# Designing a minibinder against methionine aminopeptidase

The target is methionine aminopeptidase from Bacteria candidate phyla.

Target sequence: MAAVIKTKAEIASMRKGGRLLAEILSDIVAEVKPGITTEDLDNRARALCKKHSVKPAFYGYFDYPAYICVGIDDVAIHGMPSKSDVLVEGQIISIDMGIIFEDLYLDHATTVAVGSIDSKAERFLSSSKLALQAGIKNAKVGGYVGDISNAIETVASMSGYSVITEMTGHGVGRSLHEDPSIPCFGKKGTGEMLKEGMTLAIEAMINEGDSELIHLDDGWTTLTADGKRSALYEHTVLISKKGPEILTIR

Starting binder sequence: MEFVEEIARLFPEDDARAQIFPYRRSDGSERFTFVVDTPEGVYILSVTYDPDTGRIVRIRLHRRL

In silico complex, binder last:
Amino acid sequence: MAAVIKTKAEIASMRKGGRLLAEILSDIVAEVKPGITTEDLDNRARALCKKHSVKPAFYGYFDYPAYICVGIDDVAIHGMPSKSDVLVEGQIISIDMGIIFEDLYLDHATTVAVGSIDSKAERFLSSSKLALQAGIKNAKVGGYVGDISNAIETVASMSGYSVITEMTGHGVGRSLHEDPSIPCFGKKGTGEMLKEGMTLAIEAMINEGDSELIHLDDGWTTLTADGKRSALYEHTVLISKKGPEILTIR
Amino acid sequence: MEFVEEIARLFPEDDARAQIFPYRRSDGSERFTFVVDTPEGVYILSVTYDPDTGRIVRIRLHRRL
């Protein structure tokens, strides 16, 4: 299947939806503090979808029961919000959210501190953000998916971290998942060629320790096998002749 | 590679297709991540293979969100 090239009208809608999603995610992140639950964050996401008249992209997908995915510390991806998961100072938490705006899908995630965190955690988050930034910087017209993937992998490995290999970034826009798939590992110059008008959910999925995951019986939640922390950063990005344009930005 | 081709035969072209991403782990084992598009949604099939023993060490199937 070939990657979907978005029309000018679709891109305009995705720019507007991207700004809304960035605002929504920022407002959810503003609620992160010791003592709240991950269900509290999901309730906030639901309220913000109503406020901005956008639909959640995750809710109901394979019967997923929430508006966001969350991951405290060693919870890597697809963690489900729960009233039993109380945030504690010193943790890190990933928050991943998708919306549907004017029939277009947007996807965005970040990982943040719960209160004050130590210098090892600060370095881990900073390096993981840099991995995403490096991937996006290489998302150029006429380049390749492998250029993005290699950049993410290289920053992670140079920082002493590993990448998650059991999940990928993806095309996004007319549906939540489109071609191409964008792994966090790869070789420069390989994979699908990047064309103007592609819109990509580029994800840096970084483990502090080894890449190995454990999959829980709830059908969604993954943990790092070694109990070390995992970080997720994601933007929806337009591939443009003027360079990559982050759509999920205020 | 015969192993990858055998796995690919599990995904008939008219109902589903897979994108396949090989990764060499530091211990020498290989992980094949299959991104499988189906009418119900996208699945990830992850297969870890040890070329020294010729055995599959792990298979995981999970849903992509």

All structures and binding outcomes here are computed predictions, and none has been measured.

## The strands near the target's Phe62 and Phe185

What happens with serine in place of the binder's Gly41? Predicted binding is weaker, so the starting design stays. Gly41, in the third strand, only grazes the target's Tyr61 and Phe62, and with serine the binder has no reliable placement. This spot may need glycine's small size or backbone freedom.

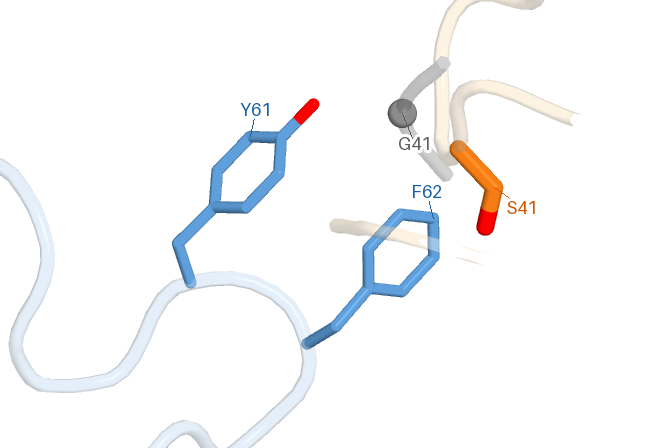
Serine in place of Gly41, overlaid on the earlier pose near the target's Tyr61 and Phe62, with the old side chain gray, the new one orange and target residues blue. Throughout, dashed lines are the polar contacts of just the one model drawn; some don't hold up in repeat predictions, and the text doesn't count them.

How does the binder's first strand respond to phenylalanine in place of Pro22, leucine in place of Tyr23 and proline in place of Arg25? The combination is predicted to be strongly deleterious and is dropped. Pro22 hardly reaches the target, but Tyr23 rests on the target's Thr165 and Phe185, and Arg25 forms salt bridges with its Asp210 and Glu212. The variant has no dependable pose. Losing the ring, losing the charge or putting proline into the strand could each contribute.

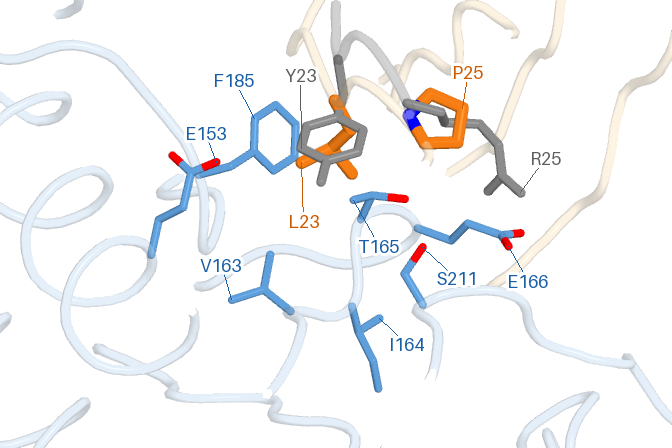
Leucine in place of Tyr23 and proline in place of Arg25, overlaid on the earlier pose near the target's Thr165, Glu166 and Phe185.

What does tyrosine in place of Thr33 do in the binder's second strand? It is predicted to be neutral, and threonine stays. Threonine hydrogen-bonds to the backbone of the target's Thr165 and lies against Glu166. Tyrosine also engages both and reaches the target's Phe185. However, the binder's Phe21 loses touch with the target's Thr168, and its Arg31 loses a hydrogen bond and a salt bridge, so gains and losses may cancel.

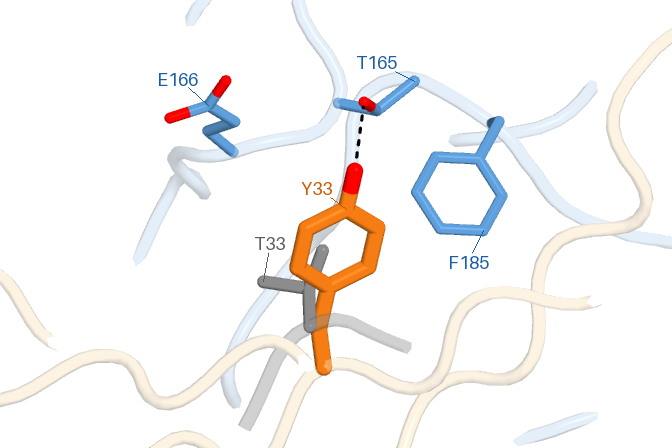
Tyrosine in place of Thr33, with the target's Thr165, Glu166 and Phe185.

## The binder's tail and the sheet beside it

What follows from asparagine in place of Leu65, the binder's last residue? Predicted binding is much weaker, and leucine is retained. Its side chain nestles among the target's Phe58, Tyr61, Tyr64, Cys69, His78 and Trp220, while its backbone hydrogen-bonds to the target's His78 and His177. Asparagine leaves the binder without a convincing pose, probably because a polar amide suits this largely aromatic pocket poorly.

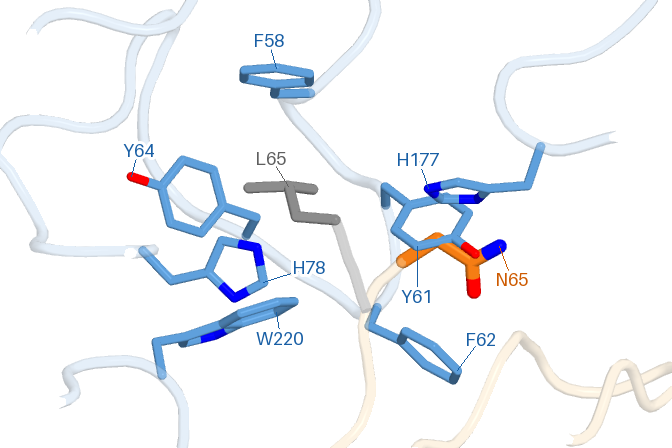
Asparagine in place of Leu65, overlaid on the earlier pose among the target's Phe58, Tyr61, Tyr64, His78 and Trp220.

And proline in place of Arg63, in the binder's fourth strand? This change is predicted to be beneficial and gives the best design so far. Arginine hydrogen-bonds to the backbone of the target's Phe62 and Gly219 and leans on both, as well as on Trp220. Proline keeps only the packing against Phe62 and Trp220. Its compact ring may suit these aromatic faces while steadying the backbone that leads to the binder's Leu65.

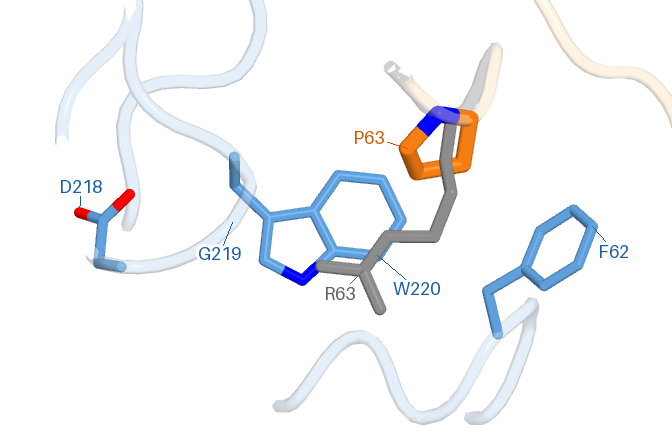
Proline in place of Arg63, with the target's Phe62, Gly219 and Trp220.

With Pro63 installed, how does valine in place of Arg31 fare in the binder's second strand? Predicted binding is stronger, and valine is carried forward. Arginine hydrogen-bonds to the target's Thr165 and pairs with its Glu166 and Glu212, whereas valine just brushes Thr165 and Glu166. Those lost contacts do not explain the gain. Valine's preference for strands may help, and exposed salt bridges often contribute little.

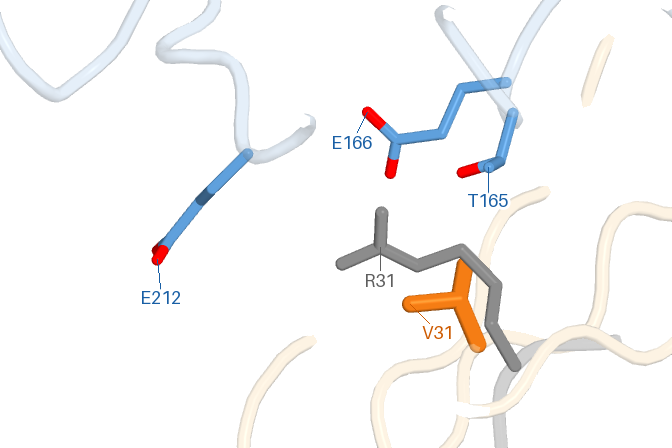
Valine in place of Arg31, with the target's Thr165, Glu166 and Glu212.

What if the binder takes serine in place of Phe21, tyrosine in place of Thr33 and glutamine in place of Val35? The variant is predicted to be highly deleterious and is discarded. No trustworthy pose emerges. Phe21 normally covers the target's Thr168, Ser181, Pro183 and Phe185, a surface too broad for serine, and Val35 skirts the same patch. Tyr33 was neutral alone in an earlier design, so suspicion falls on the other two changes.

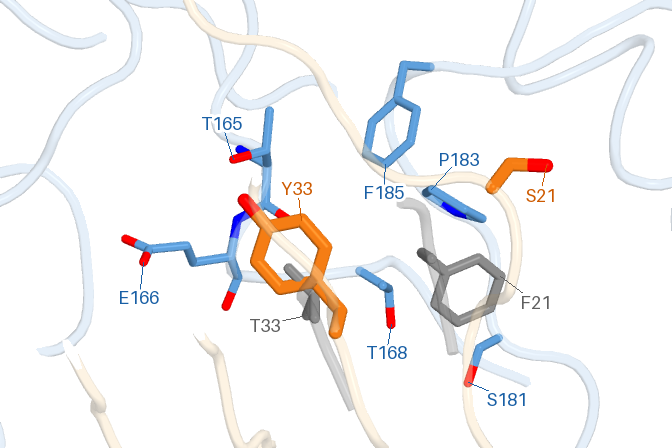
Serine in place of Phe21 and tyrosine in place of Thr33, overlaid on the earlier pose near the target's Thr165, Thr168, Pro183 and Phe185.

What comes of leucine in place of Val31, serine in place of Val35 and phenylalanine in place of Leu65? Predicted binding becomes far weaker, and none is kept. The binder's two valines make only glancing contact, while its Leu65 occupies the target's aromatic pocket. The variant cannot be placed with confidence. Phenylalanine is hydrophobic but may be the wrong shape for that pocket, although the changes in the second strand could also be responsible.

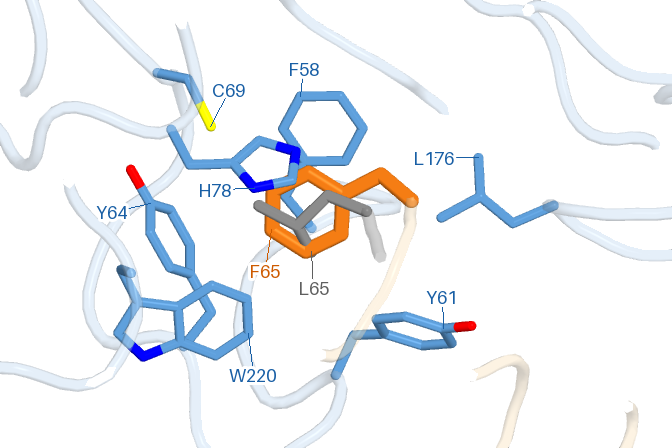
Phenylalanine in place of Leu65, with the target's Phe58, Tyr61, Tyr64, His78 and Trp220.

## Around the target's His215 and Phe62

How does arginine in place of His62 work in the binder's fourth strand? It is predicted to be deleterious here, so histidine stays. Histidine sits against the target's Met167 and His215 and hydrogen-bonds to the latter. Arginine still touches His215 but trades the other contacts for the target's Gly219 and the backbone of Leu216. In this design, that may be a poor exchange.

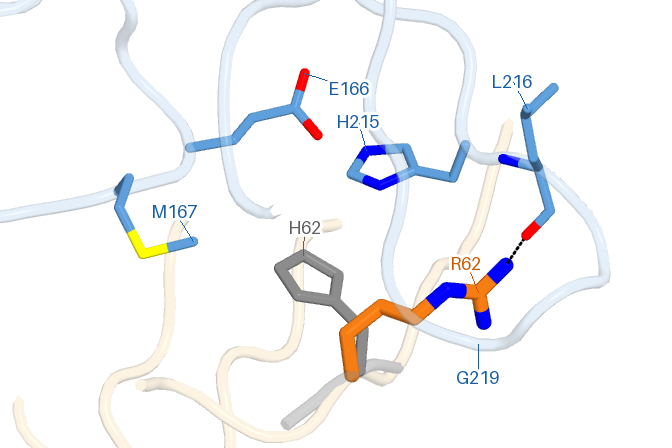
Arginine in place of His62, with the target's Met167, His215, Leu216 and Gly219.

What about arginine in place of Glu40, in a binder loop, along with valine in place of Arg60, in the fourth strand? The pair is predicted to be beneficial and joins the best design so far. Position 40 still rests on the target's Phe62 and position 60 on its His215, while the binder's Arg58 switches its salt bridge from the target's Glu212 to Glu166. Arginine may suit the aromatic face, or valine the strand, but their effects cannot be separated.

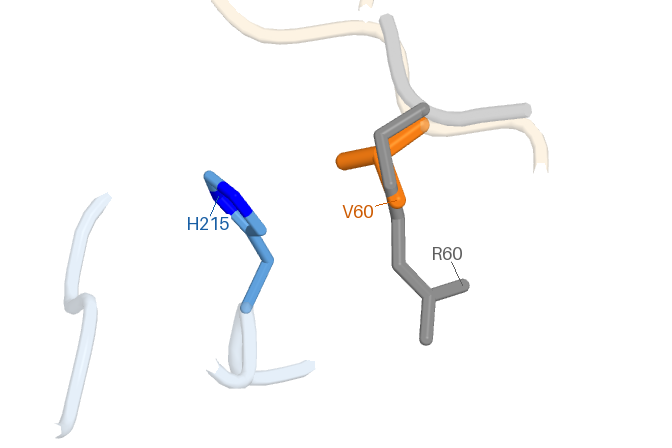
Valine in place of Arg60, with the target's His215.

On this background, what is the effect of glycine in place of Asp15, isoleucine in place of Thr48 and arginine in place of His62? Predicted binding grows stronger, and all three are adopted. The binder's positions 15, in a loop, and 48, in the third strand, make no lasting target contact before or after, so they may act through the fold. Like histidine, Arg62 lies on the target's His215, and it now adds a hydrogen bond to the backbone of Glu166. Either arginine fits better with Val60 nearby instead of Arg60, or the other changes may outweigh its cost.

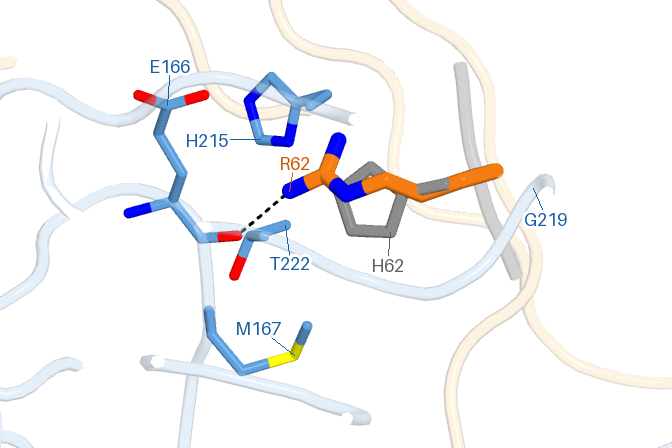
Arginine in place of His62, with the target's Glu166, Met167 and His215.

What does leucine in place of Tyr43 bring to the binder's third strand? The change is predicted to be neutral and is not taken up. Both side chains lie against the target's Phe62, which suggests that this contact needs no aromatic ring. A new salt bridge between the binder's Arg40 and the target's Asp63 brings no evident net gain.

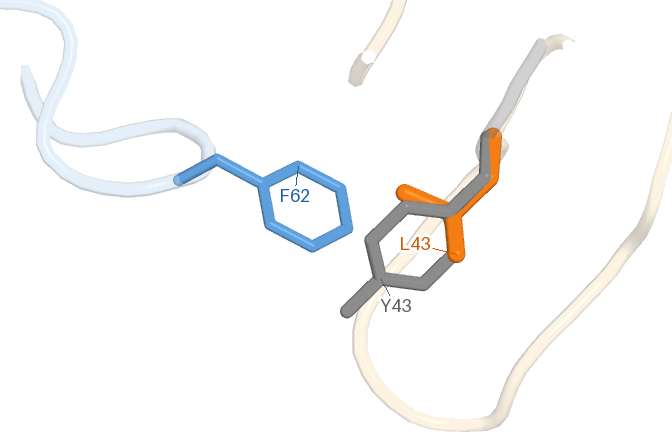
Leucine in place of Tyr43, with the target's Phe62.

## Near the target's His177 and across the binder's fold

How does the binder fare with alanine in place of Leu10, arginine in place of Pro12 and leucine in place of Arg64? Together they are predicted to be beneficial, making this the best design so far. Positions 10 and 12, in the helix, have no steady hold on the target in either form. In the tail, Arg64 touches the target's Met167, hydrogen-bonds to Thr168 and His177, and pairs with Glu203. Leucine gives up those side-chain bonds but rests on His177, with its backbone bonding to the target's Tyr61 and His177. Avoiding a buried charge may help, though the helix changes could deserve the credit.

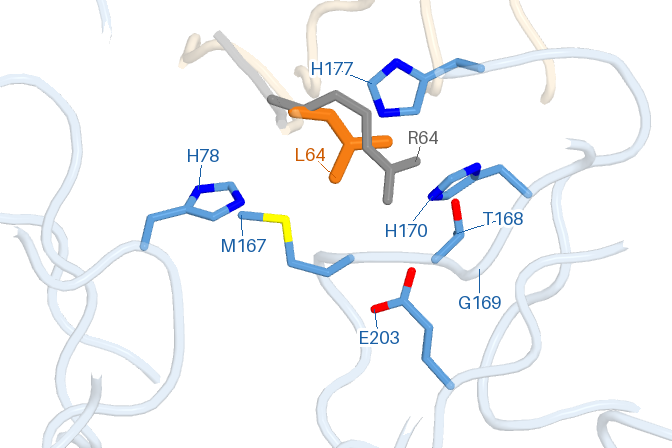
Leucine in place of Arg64, with the target's Met167, Thr168, His177 and Glu203.

What results from serine in place of Val35, alanine in place of Val42 and histidine in place of Tyr43, in the binder's middle strands? Predicted binding is weaker, and the variant is set aside. Ser35 gains a hydrogen bond to the target's Ser181. Ala42 preserves the backbone bond to the target's Tyr61 and the contact with His177, and His43 stays on its Phe62. The contacts do not account for the decline, but smaller or more polar side chains may pack the sheet less well.

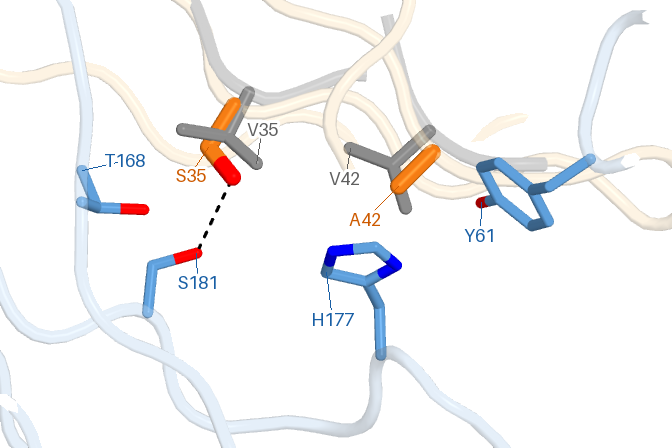
Alanine in place of Val42 and serine in place of Val35, with the target's Tyr61, Thr168, His177 and Ser181.

What happens with alanine in place of Ile59, in the binder's fourth strand? Predicted binding is essentially unchanged, and isoleucine remains. Neither residue makes steady contact with the target, which fits the lack of an effect.

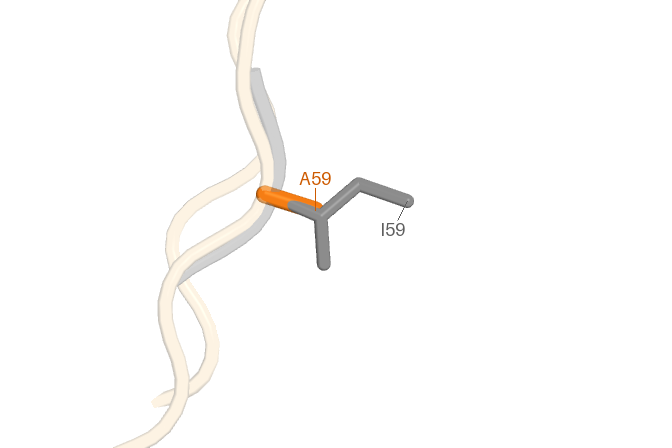
Alanine in place of Ile59, with no target residue near enough to show.

And tyrosine in place of Val35, glutamine in place of Arg58 and leucine in place of Pro63? This set is predicted to be severely deleterious and is left behind. The binder's Tyr35 presses on the target's Ser181, position 58 now has no steady partner with either side chain, and Leu63 keeps proline's contacts with the target's Phe62 and Trp220. Elsewhere, the binder's Phe21 loses the target's Phe185, and its Val42 loses the backbone bond to Tyr61. A bulkier residue at 35 or a looser backbone at 63 may shift the sheet.

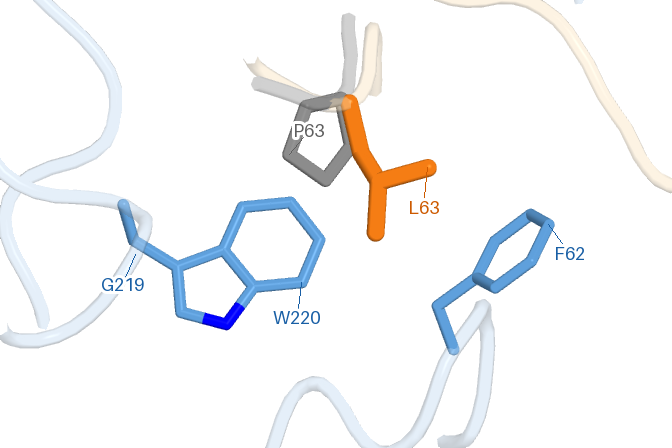
Leucine in place of Pro63, with the target's Phe62, Gly219 and Trp220.

What does glutamate in place of Pro22 do in the binder's first strand? It is predicted to be neutral, so proline stays. Both only skim the target's Phe185, which probably leaves the new charge with little to affect.

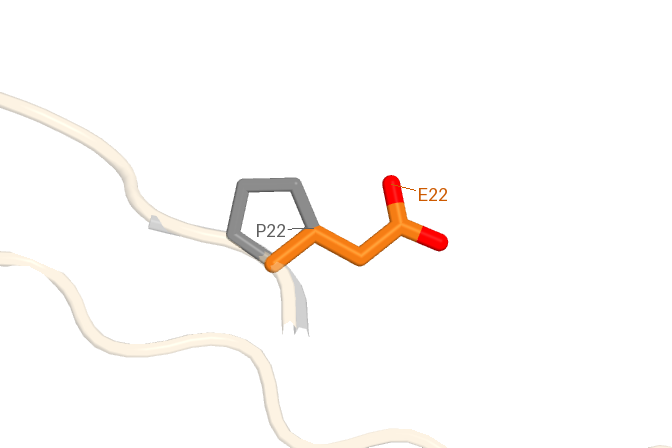
Glutamate in place of Pro22, with no target residue near enough to show.

## What this target wants from a binder

The best design overall is the one that introduces Ala10, Arg12 and Leu64. It also carries Gly15, Val31, Arg40, Ile48, Val60, Arg62 and Pro63. Its predicted binding is much stronger than that of the starting design, and its interface is modelled with confidence.

Final binder sequence: MEFVEEIARAFREDGARAQIFPYRRSDGSEVFTFVVDTPRGVYILSVIYDPDTGRIVRIVLRPLL

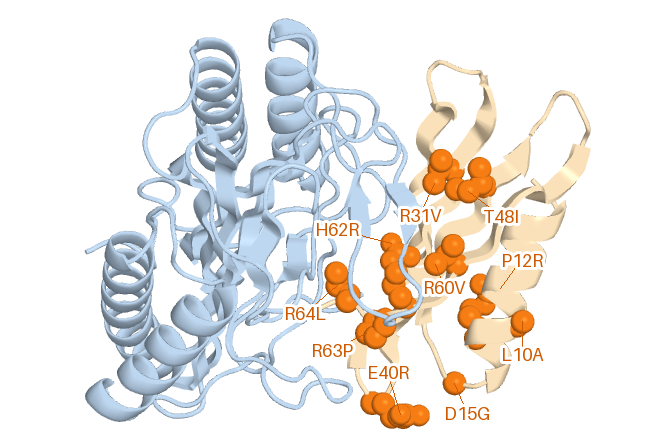
The final complex, with the target pale blue, the binder pale orange and side chains that differ from the start as orange spheres.

The predictions favor a compact, hydrophobic tail on the binder: leucine at 65 in the pocket lined by the target's Phe58, Tyr61, Tyr64, His78 and Trp220, and proline at 63 against its Phe62 and Trp220. The binder's Leu64 and Val42 rest on the target's His177 and bond through their backbones to Tyr61. Next to Val42 they favor glycine at 41, while tyrosine or leucine serves at 43.

On the first strand, the favored design keeps aromatic rings at 21 and 23, over the target's Thr165, Pro183 and Phe185, though neither is tested alone. The binder's Arg17 and Gln19 supply polar contacts to the target's Asp179, and its Arg25 pairs with Glu166. Val60 and Arg62 of the binder meet the target's His215, but Arg62 is favored only in combination with other changes.

The predictions argue against a polar residue such as asparagine at binder position 65 and against serine at 41. They also suggest caution at Val35, since every variant replacing it has weaker predicted binding, always with other changes present. Extra polar contacts are not reliably rewarded: at 31 and 63, the predictions prefer a small nonpolar side chain to a well-connected arginine.